Tuning a minibinder against prostate and testis expressed protein 4

Our target is prostate and testis expressed protein 4, from Hystricomorpha.

The target sequence: MGVLAQVRHKQGLDKKGSEKIHTSEHPVKKMYTLLLLSFSLLGLREVRSLRCNTCIYSQQSRCMQGEGFCLAKNDEACATIYYYKSNEHLYSTHMCKYRCKEEHGRRGDLMRVTMCCYKNLCNIA

The starting binder: NPNLEKLIEAQQFYTIYEKLLQKLQRRAEQGEDDEFMQKFIARVKAAMEAIQAEIDELEELLQ

Predicted structure:
Amino acid sequence: MGVLAQVRHKQGLDKKGSEKIHTSEHPVKKMYTLLLLSFSLLGLREVRSLRCNTCIYSQQSRCMQGEGFCLAKNDEACATIYYYKSNEHLYSTHMCKYRCKEEHGRRGDLMRVTMCCYKNLCNIA
Amino acid sequence: NPNLEKLIEAQQFYTIYEKLLQKLQRRAEQGEDDEFMQKFIARVKAAMEAIQAEIDELEELLQ
């Protein structure tokens, strides 16, 4: 009755598997761990490009010439430089600007204000 | 008088920043009112405060 019920079967029970089967604990686990870390670093490097408006000059909130955009490099911001004469706005320029600093100053009869911003297309006319 | 020239220039920049502030405030009223815009407005206001302090100092020197 029960004698044959339990076929001890020889299903590959050469369980010296400790020796034949790479447990994959040493080299393969390290490789997967390194690959996962590498992919995580690549994901962290996923580009968050800052896109800025470009314009050779703008007046009355319109780009009059050279409308476009640029991708800000490291240490660049979106910038607008406003030019005034006699308290009247003459024109502005828009660009990606290396080490942009918010500042103002006079140059002859022109007064200049530089503004920096760090959001996509934030330097609008 | 060089202090008078500096005072006039400071008053001109105050007016320029005031016009810029009004433009930004209008954009905020029209829907661009987020944390970025509020920080931007705050920086413009801080610049105006610094210019006002310069104006006050120059006016005292010119007495």

All the structures and outcomes we discuss come from a predictive model rather than from measurement, and real binding may differ.

We begin with two swaps in the binder, alanine in place of Glu29 and glutamate in place of Phe36, and predicted affinity rises. Position 29, on the first helix, has no lasting contact either way. On the second helix, Phe36 lies against the target's Cys117, Lys119 and Cys122, while the glutamate keeps only Lys119. A negative charge may suit that lysine, although no salt bridge appears, and we cannot separate the two swaps. Both go into the parent sequence, the one each new variant is built from and compared with.

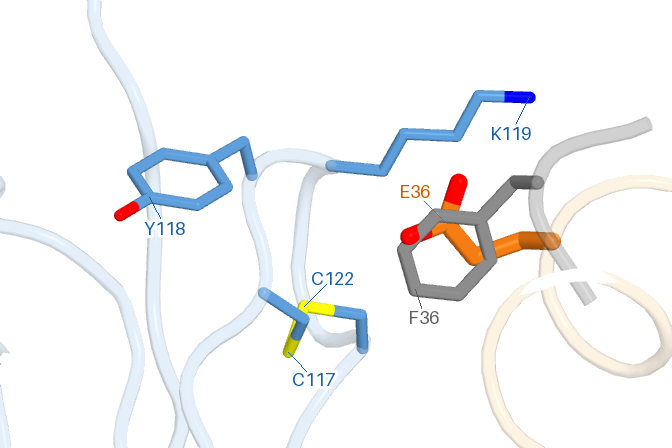
Glutamate (orange) in place of the binder's Phe36 (gray), with the target's Cys117, Tyr118, Lys119 and Cys122 in blue. The close-ups each come from a single predicted structure, whose polar contacts are dashed; the discussion ignores those that don't recur across predictions.

Next, on the first helix, we have threonine in place of Phe13 and asparagine in place of Lys19. The calculation strongly disfavors this variant. In the parent, Phe13 covers the target's His104, Gly105, Met111 and Val113, and Lys19 hydrogen-bonds to the backbone of the target's Asn87. The model cannot place the variant reliably, so we have no new contacts to read. Losing the large ring is a plausible cause, but either swap could contribute.

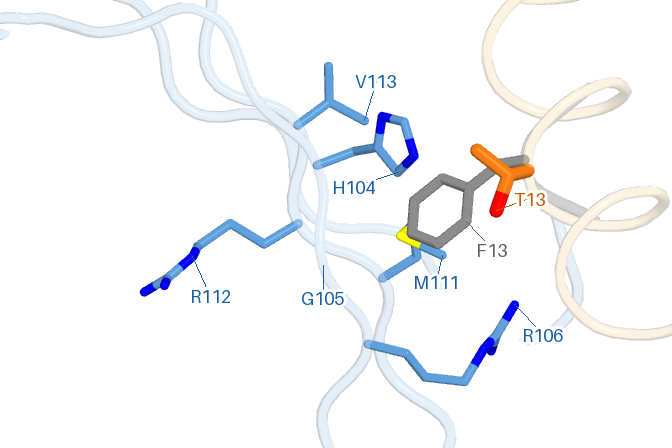
Threonine in place of Phe13, near the target's His104, Gly105, Met111 and Val113.

With glutamine in place of Thr15, predicted binding is essentially unchanged. The threonine, on the first helix, rests against Asn87 in a target loop, and the longer glutamine hydrogen-bonds to that residue. Such a bond may do little more than replace bonds to water. The parent keeps its threonine.

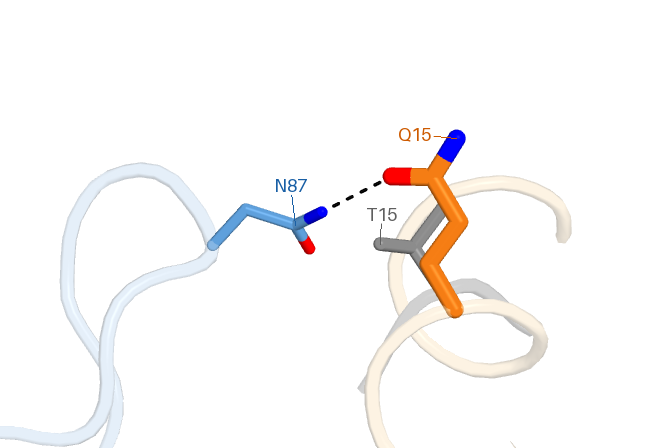
Glutamine in place of Thr15, beside the target's Asn87.

Now take arginine in place of Glu36. Predicted affinity falls sharply. The arginine still meets the target's Lys119 and also reaches Cys122, and the binder's Lys23 gains a hydrogen bond to the backbone of the target's Ala125. But we have put a positive charge beside a lysine, and repulsion probably outweighs the added contact.

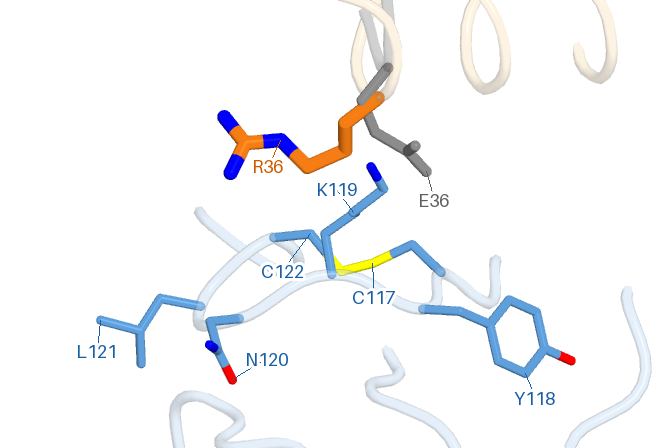
Arginine in place of Glu36, by the target's loop from Tyr118 to Cys122.

Pair serine in place of Glu9 with arginine in place of Glu36, and the variant underperforms badly in silico. On the first helix, the short serine gives up Glu9's salt bridge to the target's Arg106. Arg36 now leaves the target's Lys119, touching Cys122 and hydrogen-bonding to the backbone of Leu121. Since the arginine is so costly by itself, we cannot say what the lost salt bridge is worth.

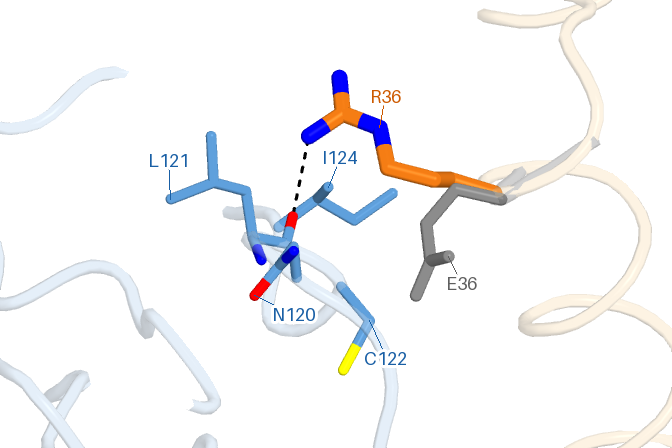
Arginine in place of Glu36 near the target's Asn120, Leu121, Cys122 and Ile124, with the parent overlaid on the new pose.

Farther along the second helix, glutamate in place of Ile51 gives weaker predicted binding. The isoleucine sits against the target's His104, and the glutamate hydrogen-bonds to it instead. The binder's Phe13 and Tyr17 also gather around this histidine, so a likely reading is that one hydrogen bond does not repay bringing a charge into a partly sheltered spot. Ile51 stays.

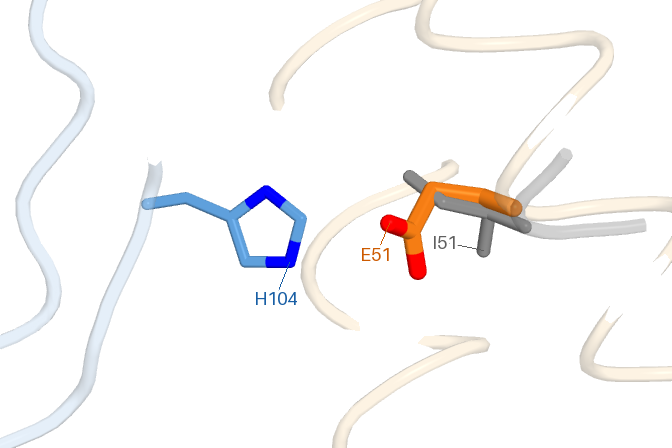
Glutamate in place of Ile51, next to the target's His104.

What about lysine in place of Leu20? It is heavily disfavored by the calculation. Leu20, midway along the first helix, leans on Tyr82 in a target strand. The lysine hydrogen-bonds to that tyrosine, while the binder's Lys19 and Arg27 lose hold of the target's Asn87 and Ile124, respectively. The patch seems to want a nonpolar partner, which makes sense, since taking a charge out of water is expensive.

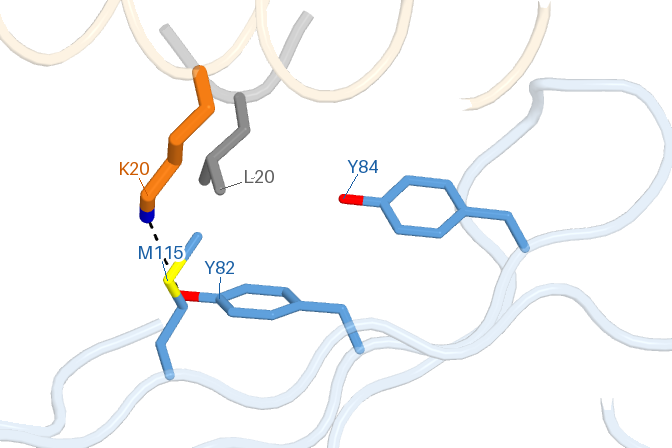
Lysine in place of Leu20, among the target's Tyr82, Tyr84 and Met115.

The next variant has leucine in place of Glu32 and aspartate in place of Arg43, and predicted affinity drops steeply. Glu32, in the binder's loop, only grazes the target's Ile124, and the leucine finds no regular partner. Arg43, on the second helix, forms a salt bridge with the target's Glu102 and a hydrogen bond to the backbone of Cys116. Aspartate loses both, merely brushing His104, and the binder shifts on the target. Reversing the charge opposite Glu102 is the likelier culprit, though we do not see that swap alone.

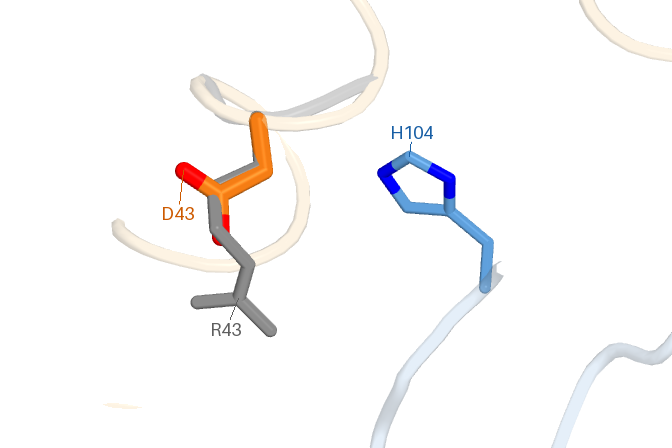
Aspartate in place of Arg43 near the target's His104, with the parent overlaid on the new pose.

With leucine in place of Phe40, predicted binding is stronger. Both side chains reach from the second helix to the target's Met115, so the local contact does not explain the gain. Elsewhere, the binder's Arg27 picks up hydrogen bonds to the backbone of the target's Ile124 and Ala125, and the binder's Glu9 settles against the target's Arg106. Perhaps the smaller side chain lets the helices seat more comfortably. Leu40 joins the parent sequence.

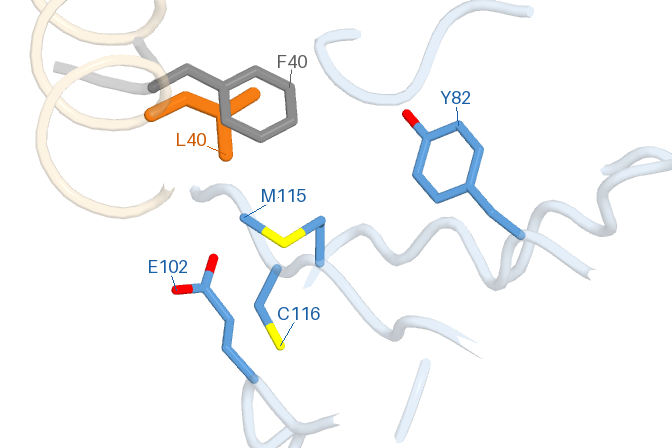
Leucine in place of Phe40, with the target's Tyr82, Glu102, Met115 and Cys116.

Back on the first helix, leucine in place of Ile16 performs about level with the parent in silico. It keeps the isoleucine's contacts with the target's Tyr84 and Met111 and adds Asn87. Either hydrophobic shape appears to serve here, and we retain the isoleucine.

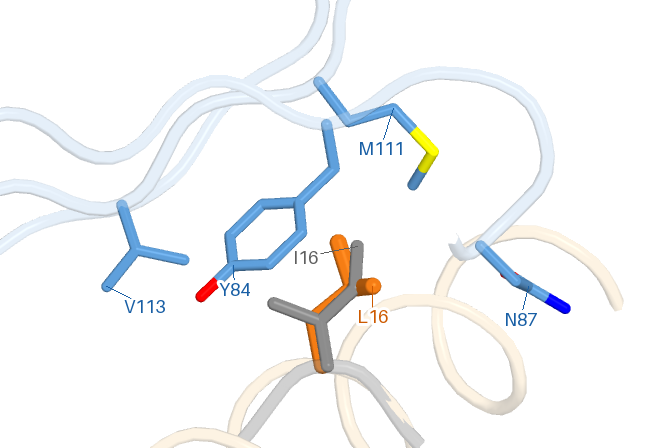
Leucine in place of Ile16, facing the target's Tyr84, Asn87, Met111 and Val113.

Then comes methionine in place of Leu20, together with lysine in place of Arg43. Predicted affinity holds roughly steady. Methionine touches the target's Tyr82 and Met115, as the leucine does in this parent, and adds Val113. Lysine preserves the salt bridge to the target's Glu102 and the hydrogen bond to the Cys116 backbone. Each swap conserves the chemistry of its position, which may explain the tolerance, although opposing effects could be cancelling. Neither is carried forward.

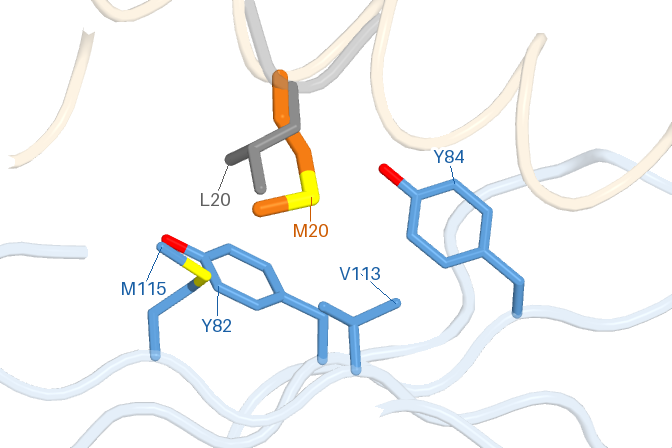
Methionine in place of Leu20, with the target's Tyr82, Tyr84, Val113 and Met115.

Consider leucine in place of Phe13 with glutamate in place of Lys19. Here predicted binding is much weaker. Leucine still reaches the target's His104 and Met111, but not Gly105 or Val113. At position 19, the bond to the backbone of the target's Asn87 gives way to one with Tyr84. A broad, flat ring may cover this surface in a way leucine cannot, though the charge reversal could share the blame.

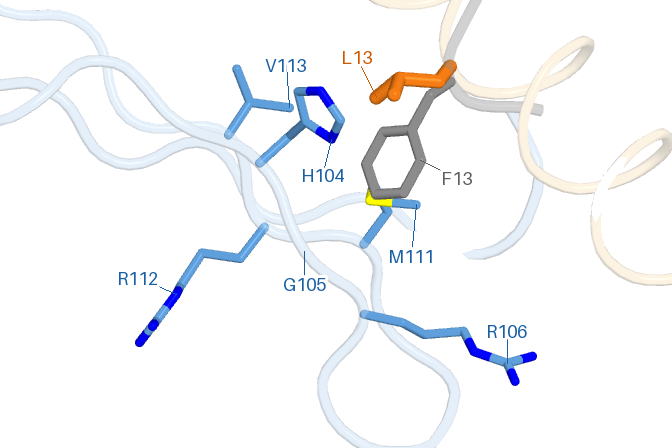
Leucine in place of Phe13, over the target's His104, Gly105, Met111 and Val113.

A variant with isoleucine in place of Leu20 outperforms the parent in silico. It keeps the contact with the target's Tyr82 and trades Met115 for Val113. The binder's Arg27 also moves its hydrogen bonding from the backbone of the target's Ile124 and Ala125 to that of Cys122. Methionine reaches Val113 too, without a gain in its paired variant, so that contact may not be the whole story. Isoleucine's branching close to the backbone may simply fit better. Ile20 enters the parent sequence.

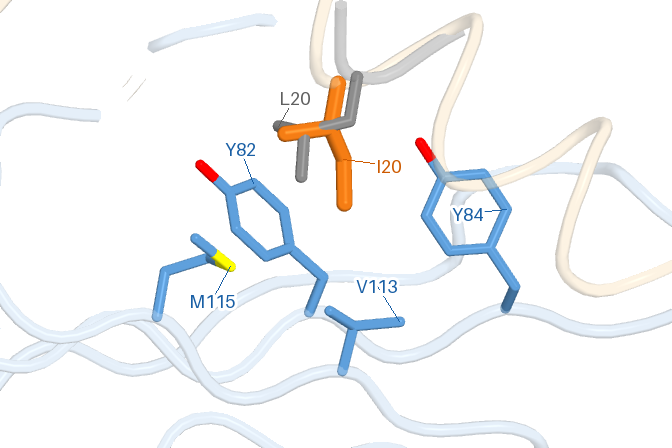
Isoleucine in place of Leu20, with the target's Tyr82, Tyr84, Val113 and Met115.

Methionine in place of Glu36 leaves predicted affinity about where it was. In the current parent, the glutamate lies along the target's Cys117, Tyr118 and Lys119 and hydrogen-bonds to the Tyr118 backbone. Methionine lacks that bond and rests on Lys119 and Cys122. So a negative charge seems dispensable here, and avoiding a positive one may matter more. We keep Glu36.

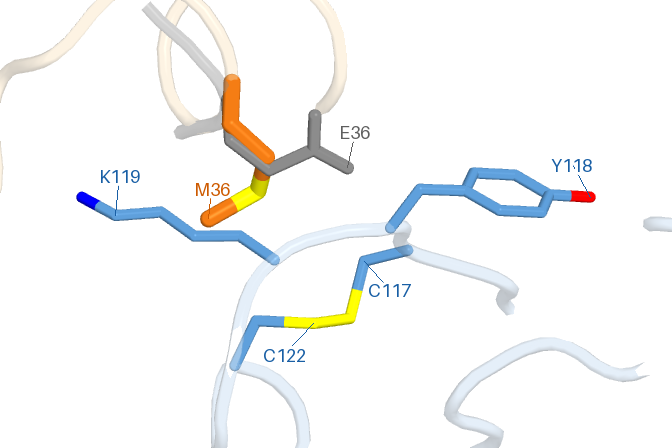
Methionine in place of Glu36, near the target's Cys117, Tyr118, Lys119 and Cys122.

With aspartate in place of Phe13, predicted affinity falls a long way. The aspartate forms a salt bridge with the target's Arg106 and still touches Met111, but it abandons His104, Gly105 and Val113. Meanwhile, the binder's Glu9 loses its own bridge to Arg106, so one ion pair merely replaces another. This swap comes alone, making it our clearest evidence that the ring matters.

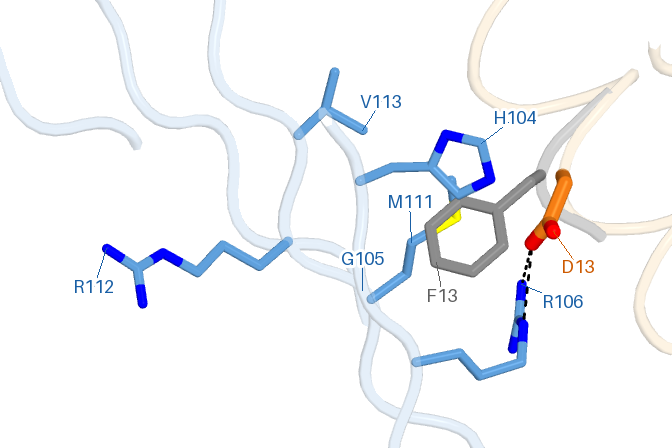
Aspartate in place of Phe13, with the target's His104, Gly105, Arg106, Met111 and Val113.

Now we put glutamate in place of Tyr17 and histidine in place of Arg27, both on the first helix, and the calculation disfavors the pair by a wide margin. Tyr17 lies against the target's His104 and Val113 and hydrogen-bonds to the histidine. Arg27 touches the target's Ile124 and bonds to the Cys122 backbone. The variant's position on the target is too uncertain to interpret. Losing the aromatic ring, the arginine's reach, or both could be responsible.

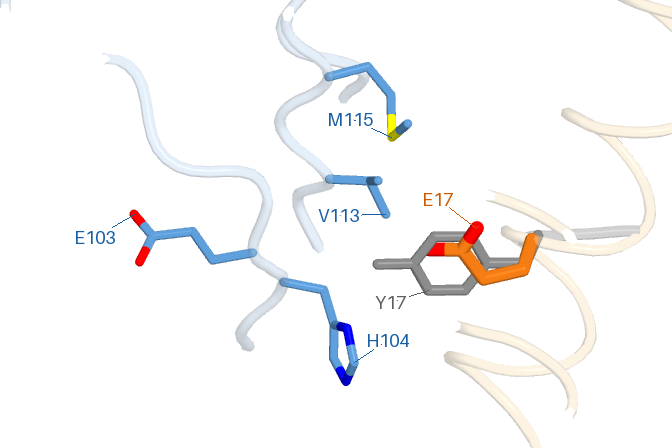
Glutamate in place of Tyr17 near the target's Glu103, His104, Val113 and Met115, with the variant overlaid on the parent's pose.

The best design overall therefore carries isoleucine in place of Leu20, alanine in place of Glu29, glutamate in place of Phe36 and leucine in place of Phe40. Its predicted binding is far stronger than the starting binder's, and the model is confident about its interface.

Here is its sequence: NPNLEKLIEAQQFYTIYEKILQKLQRRAAQGEDDEEMQKLIARVKAAMEAIQAEIDELEELLQ

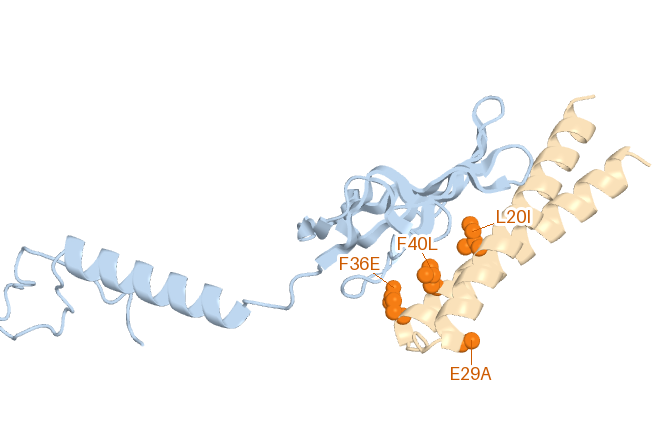
The whole final complex, with the target in pale blue, the binder in pale orange and the side chains that differ from the start as orange spheres.

So what does this target want? The predictions favor nonpolar cover over its strands. That means phenylalanine at binder position 13, across the target's His104, Gly105, Met111 and Val113, with Tyr17 beside it, although the tyrosine is never tested alone. They also favor aliphatic side chains: isoleucine or leucine at 16 against the target's Tyr84 and Met111, isoleucine at 20 against Tyr82 and Val113, leucine at 40 against Met115, and isoleucine at 51 against His104.

Around that center, the favored designs match the target's charges, with arginine or lysine at binder position 43 facing Glu102, and glutamate or neutral methionine at 36 beside Lys119. They also retain the binder's Glu9, paired with the target's Arg106, and the binder's Lys19 and Arg27, which reach backbone in the target's loops, though the separate value of these three is unresolved. The predictions argue against arginine at 36, probably against an acid at 43, and against trading the nonpolar side chain at 13, 20 or 51 for a charged one, even when it brings a new hydrogen bond or salt bridge.